A tryptophan in a strand of a bacterial polyhydroxyalkanoic acid system protein offers its backbone for hydrogen bonding. That protein is our target, and the binder is a 117-residue nanobody. Every structure and outcome here is a computed prediction, with no measured affinity behind it.

Target: MAIDVIKTHGKTLEEAQKVADDLARDLADKFAVNYGWDGDTIVFERMGVHGEIDVNSEVVHVRAQLGFLLSYLEPAVEREVNRYLDEHFA

Starting nanobody: QLQLVESGGGLVQAGGSMRLSCAASGFTSIYLMGWHRQAPGKQRELVAKIADDITYYDDSVKGRFTISRDNTKNTVYLQMNSLKVEDTAVYYCAARIIIGGRAPRYWGQGTQVTVSS

Co-folded model of the target and the binder:
Amino acid sequence: MAIDVIKTHGKTLEEAQKVADDLARDLADKFAVNYGWDGDTIVFERMGVHGEIDVNSEVVHVRAQLGFLLSYLEPAVEREVNRYLDEHFA
Amino acid sequence: QLQLVESGGGLVQAGGSMRLSCAASGFTSIYLMGWHRQAPGKQRELVAKIADDITYYDDSVKGRFTISRDNTKNTVYLQMNSLKVEDTAVYYCAARIIIGGRAPRYWGQGTQVTVSS
């Protein structure tokens, strides 16, 4: 698991899901991926990318893997995820 | 119209090998496929999943099981080596698509794998 970031938050589940959806949209736009919800989980998919954001009333947990051809982007993706989580879930 | 059909299960002795197949039909695009299993008296658990060249394995099967996909046949495989009695379960194929802001998951009917000592 190449990217695995967890952040505690003091938001309601509804508020956390809204912030997570905004994060997902920003990541999707920046990295040209599709996303969709399954329950309290956001799933990201495209050729060479698989990722999930799990949201509950205590934490948000971002996990992502990049395929071989895109693995050079892992530091940039991890940096953006941490920045977004610190900015929006603080 | 969307169907996942598992095959290849059966009885095998511990230490043996078995290959499961799952054929998908009716899908225009599948991003993620995988295998789950449910042992008697336990909840269904993820075994392995594959998206493009990205694979994941549960720690209990890592090094023994290999997931692979043949996109030309719309088929996913699970090669199971060094089988243990603890691997006995019904194995279910799963596929996930992303459509209309949702990521629904579809399941096959399952195939029984029984490992005897």

Numbering runs sequentially along each chain, not by an antibody scheme. The nanobody's CDR3 loop meets that tryptophan, target W37, while CDR1 lies by target E45 and H50, and CDR2 covers target M47 to H50 and Q65 to F68. Each step makes substitutions in the current lead, the best nanobody so far.

## Step 1: Two arginines

Problem: Is the R96->A, R105->G variant predicted to be the better binder?

Solution: No, it is predicted far worse, and the starting design stays. R96 forms a salt bridge with target D38 and rests on target V43, while R105 only grazes that aspartate. The variant has no reliable pose, but losing the salt bridge is a plausible cause.

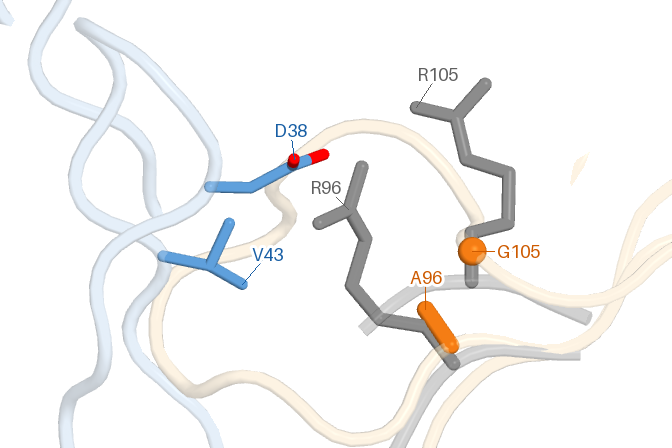
R96->A and R105->G laid onto the earlier pose near target D38 and V43, with old side chains gray, new ones orange and target residues blue. Here and below, any dashes link polar atoms that lie close in one sampled model; the text counts only contacts that most of the models share.

## Step 2: Positions 32, 98 and 101

Problem: Is predicted binding impaired by L32->V, I98->L and G101->S?

Solution: Yes, severely, so all are dropped. L32 touches target H50, I98 lies against target N34, Y35 and E45, and G101 bonds backbone to backbone with target W37. The variant cannot be placed confidently, leaving the culprit unclear.

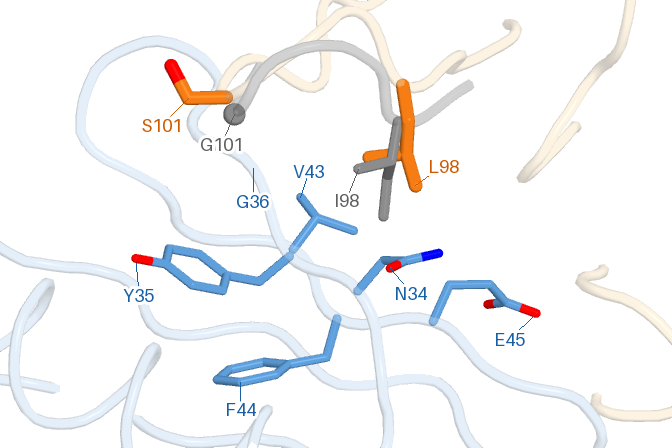
I98->L and G101->S with target N34, Y35, G36 and E45.

## Step 3: Moving a positive charge

Problem: Compare the Y31->A, L32->K, R96->L variant with the current lead: which is expected to bind more tightly?

Solution: The current lead, which stays. A31 keeps the tyrosine's contact with target E45, and K32 gains salt bridges to target E45 and E52. L96 still touches target V43 but cannot pair with target D38. That loss, along with shifted CDR2 contacts, may outweigh the new bridges.

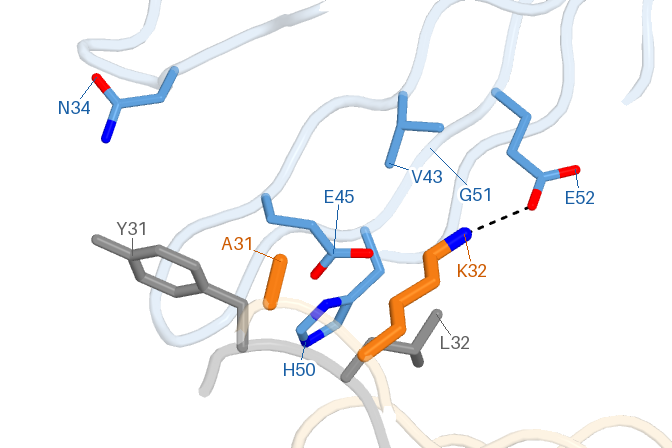
Y31->A and L32->K with target E45, H50 and E52.

## Step 4: Resizing hydrophobic side chains

Problem: Do L32->F and I54->V give a better predicted binder?

Solution: No, a worse one, and neither is kept. L32 meets target H50, while I54 nestles between target G48, V49 and H50 and target Q65, L66 and G67. Valine may underfill that space, though there is no dependable pose and the phenylalanine could also be responsible.

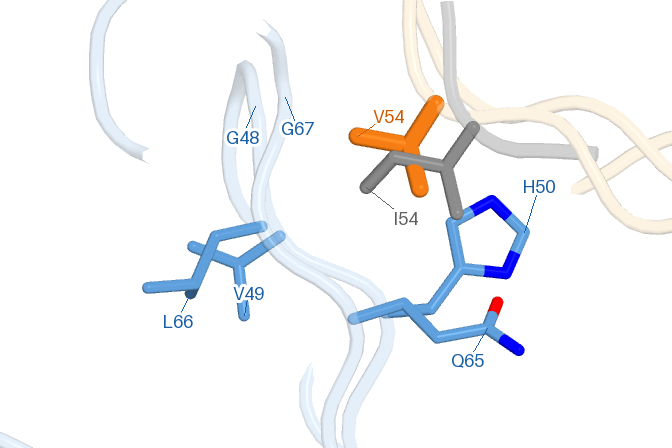
I54->V with target G48 to H50 and Q65 to G67.

## Step 5: The far end of CDR3

Problem: Do A103->M and R105->K impair modelled binding?

Solution: Yes, greatly, and both are discarded. A103 sits against target G36 and V43 while its backbone bonds to target W37; R105 hardly reaches the target. Methionine may be too bulky for that close approach, but no trustworthy pose confirms it.

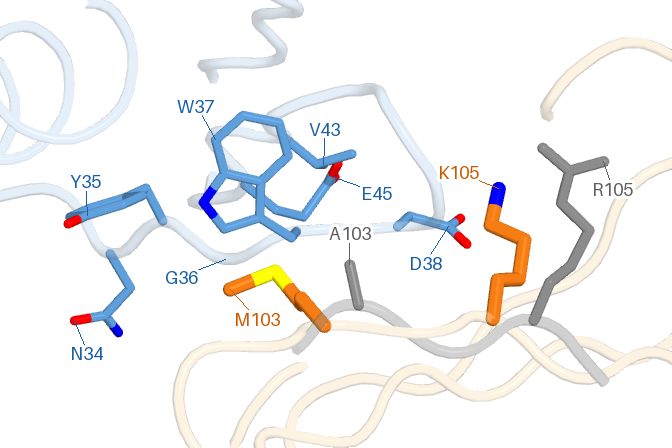
A103->M and R105->K with target G36, W37, D38 and V43.

## Step 6: Branched side chains

Problem: Which is predicted to bind more tightly, the L32->V, T55->I variant or the current lead?

Solution: Neither; they look equivalent, so the lead stays. Position 32 trades target H50 for target E45, and position 55 loses a faint contact with target Q65. Since valine is tolerated here, suspicion for step 2 moves toward its CDR3 substitutions.

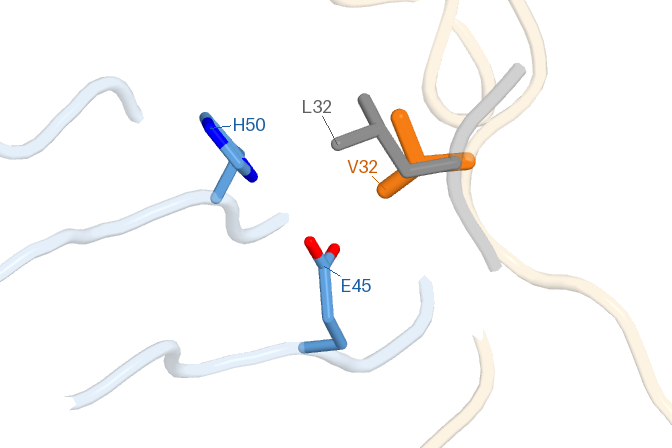
L32->V with target E45 and H50.

## Step 7: A hydroxyl and a lysine

Problem: Is the A51->S, R102->K variant predicted to be the better binder?

Solution: Yes, and it becomes the current lead. Where A51 only brushes target H50, S51 hydrogen-bonds to target E45. K102, like the arginine, skims target G36 and W37. Elsewhere, binder Y31 gains a hydrogen bond to target N34 and binder K49 loses one to target H50. A hydroxyl suits a carboxylate, making serine the likelier contributor, though it is not tested alone.

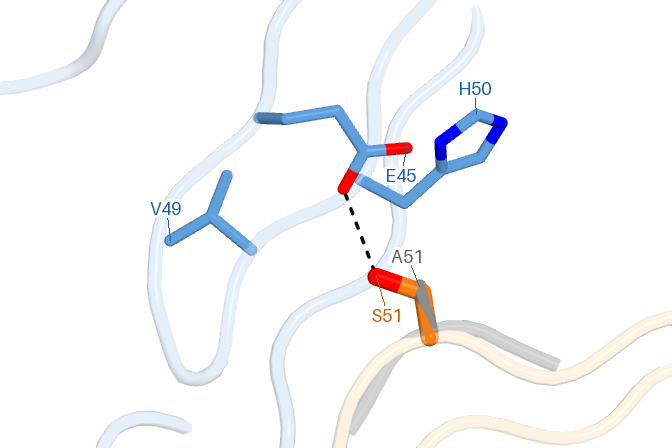
A51->S with target E45, V49 and H50.

## Step 8: Positions 31 and 98

Problem: Is predicted binding impaired by Y31->A and I98->R?

Solution: Yes, heavily, so the lead is unchanged. Both original residues touch target N34 and E45, and I98 also meets target Y35. No convincing pose emerges. Arginine might seem a natural partner for the glutamate, but this spot may need nonpolar packing instead.

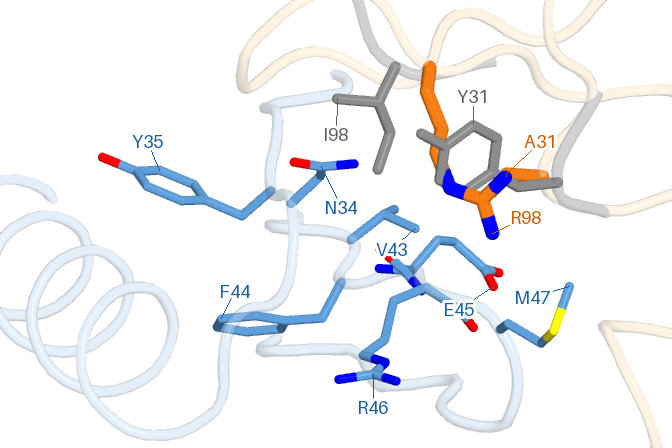
I98->R and Y31->A laid onto the earlier pose near target N34, Y35 and E45.

## Step 9: A more polar CDR1

Problem: Compare the I30->S, Y31->S, L32->E variant with the current lead: which has the tighter computed binding?

Solution: The variant, which takes over as lead. S30 gains contact with target R46, while S31 gives up the bond to target N34. E32 leans on target H50 and makes a backbone hydrogen bond with target E45, which loses its bond to binder S51. E32 also brings negative charge close to target E45 and E52, normally a penalty, so the contacts do not readily explain the gain.

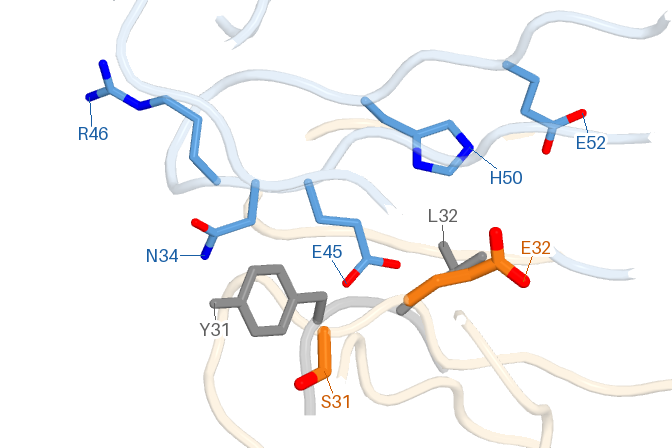
L32->E and Y31->S with target N34, E45, H50 and E52.

## Step 10: Revisiting a CDR3 pair

Problem: Do I98->L and G101->S on their own give a better predicted binder?

Solution: No, a far worse one, and they are left behind. The lead's I98 packing on target N34, Y35 and E45 and its G101 bond to target W37 give way to an uncertain pose. Leucine branches differently from isoleucine, and serine is less flexible than glycine; either might unsettle the loop.

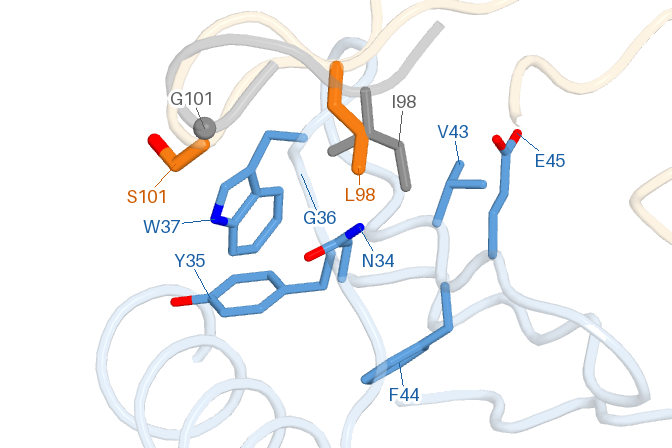
I98->L and G101->S with target N34, Y35, W37 and E45.

## Step 11: Longer side chains

Problem: Do S31->R and I98->M impair modelled binding?

Solution: No, it is preserved, though the lead stays. M98 keeps the isoleucine's partners and adds target V43, and R31 reaches target E45 and R46. Binder S30, E32 and R96 each lose a contact. Flexible, nonpolar methionine may adapt to this surface in a way leucine does not.

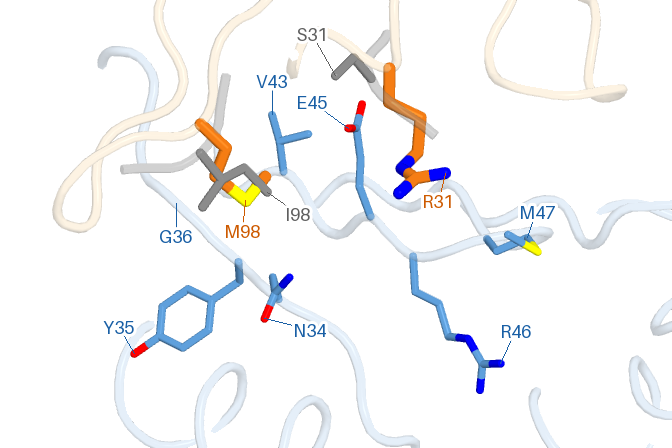
I98->M and S31->R with target Y35, V43, E45 and R46.

## Step 12: Across CDR2 and CDR3

Problem: Which is expected to bind more tightly, the I54->Y, I98->D, G101->V variant or the current lead?

Solution: The lead, by a wide margin, and it carries on. With no credible pose, all three are suspects. Tyrosine could crowd the space between target H50 and L66, aspartate replaces nonpolar packing with a like charge beside target E45, and valine could strain the backbone that meets target W37.

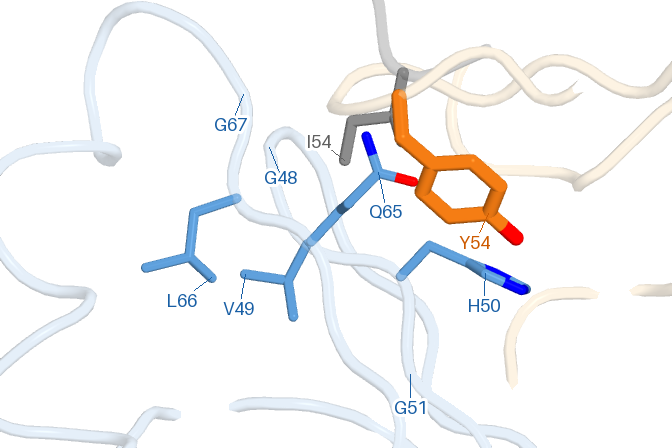
I54->Y laid onto the earlier pose near target G48 to H50 and Q65 to G67.

## Step 13: Positions 51, 52 and 96

Problem: Is the S51->Q, D52->L, R96->Y variant predicted to be the better binder?

Solution: No, it is predicted far worse and is set aside. In the lead, S51 touches target H50, and D52 rests on target M47 and bonds to the backbone of target G48. The variant's placement is unresolved, but leucine has no hydrogen-bonding side chain, and tyrosine cannot replace the salt bridge to target D38.

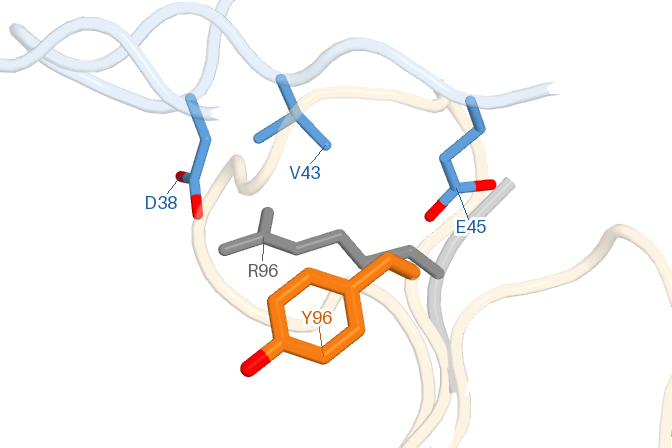
R96->Y laid onto the earlier pose near target D38, V43 and E45.

## Step 14: Within CDR2

Problem: Is predicted binding impaired by D52->S and Y56->I?

Solution: Not at all; it is enhanced, and both join the lead. S52 keeps the aspartate's contacts with target M47 and G48, while I56 reaches target M1, where the tyrosine has no steady partner. Binder S51 regains its bond to target E45 and binder I98 adds target V43, although binder S30, E32 and R96 each lose a contact. The added nonpolar packing may explain the gain.

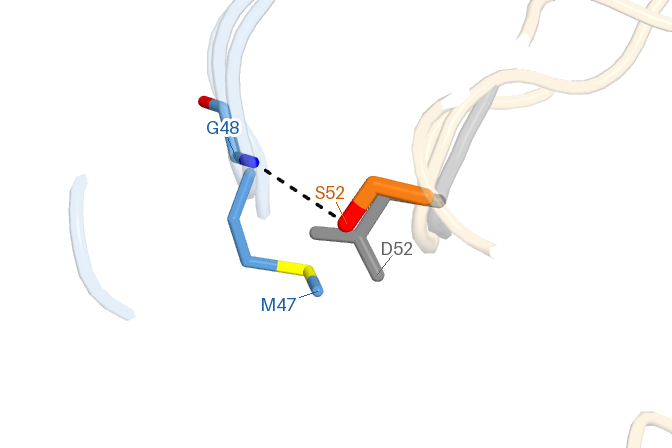
D52->S with target M47 and G48.

## Step 15: Two rings and a leucine

Problem: Compare the S29->Y, I54->L, G101->F variant with the current lead: which is predicted to bind more tightly?

Solution: The lead does, and it stays. L54 holds target G48 to H50 but lets go of target Q65 to G67, and binder S52 loses target M47 and G48. F101 keeps the backbone bond to target W37 and adds target Y35, so that bond does not require glycine. Position 29 makes no lasting contact either way. Disturbed CDR2 packing seems the likeliest cause.

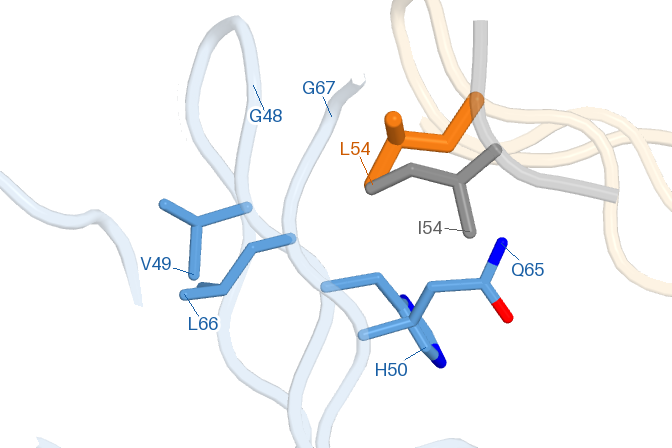
I54->L with target G48 to H50 and Q65 to G67.

## Step 16: Two reversions

Problem: Do S52->D and K102->R give a better predicted binder?

Solution: No, a comparable one, so the lead stands. D52 makes the same contacts with target M47 and G48, and R102 still only skims target G36 and W37. This hints that Y56->I and A51->S matter more than their companions in steps 14 and 7.

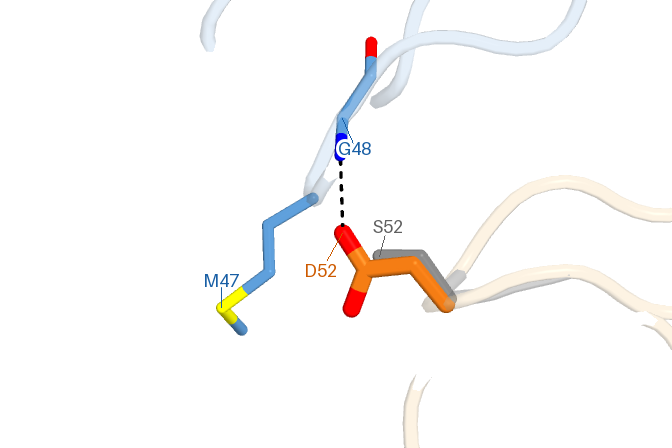
S52->D with target M47 and G48.

## What this target wants

The best design is the lead from step 14, predicted to bind far better than the start, with a confidently modelled interface. It carries I30->S, Y31->S, L32->E, A51->S, D52->S, Y56->I and R102->K.

Final nanobody: QLQLVESGGGLVQAGGSMRLSCAASGFTSSSEMGWHRQAPGKQRELVAKISSDITIYDDSVKGRFTISRDNTKNTVYLQMNSLKVEDTAVYYCAARIIIGGKAPRYWGQGTQVTVSS

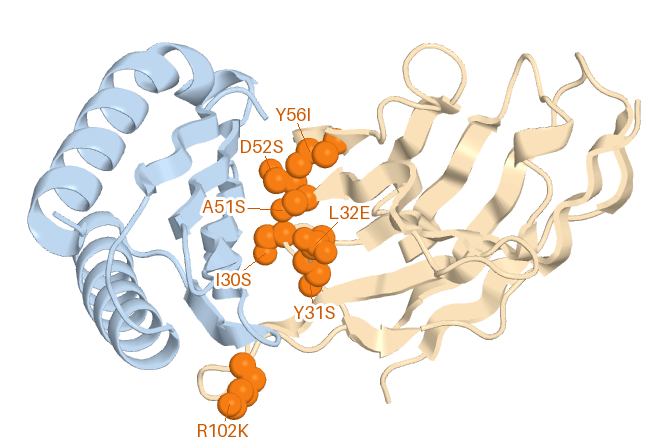
The final complex, target pale blue and binder pale orange, with side chains that differ from the start as orange spheres.

In CDR3, the predictions favor arginine at 96 to pair with target D38, and isoleucine or methionine at 98 against target N34, Y35 and E45. They also favor keeping the small G101 and A103, whose backbones bond to target W37.

In CDR2, they favor isoleucine at 54 to span two target segments, serine at 51 for target E45, serine or aspartate at 52 for the backbone of target G48, and isoleucine at 56 near target M1. Binder K49 and D53, never varied, add a salt bridge to target E52 and a hydrogen bond to target F68. CDR1 appears more permissive and accepts polar residues.

The predictions argue against removing R96, reshaping I54, charging position 98 or enlarging 101 and 103, although each warning rests on grouped substitutions. Charge matching alone is a poor guide: near the same two target glutamates, the variant containing K32 is predicted worse and the one containing E32 better.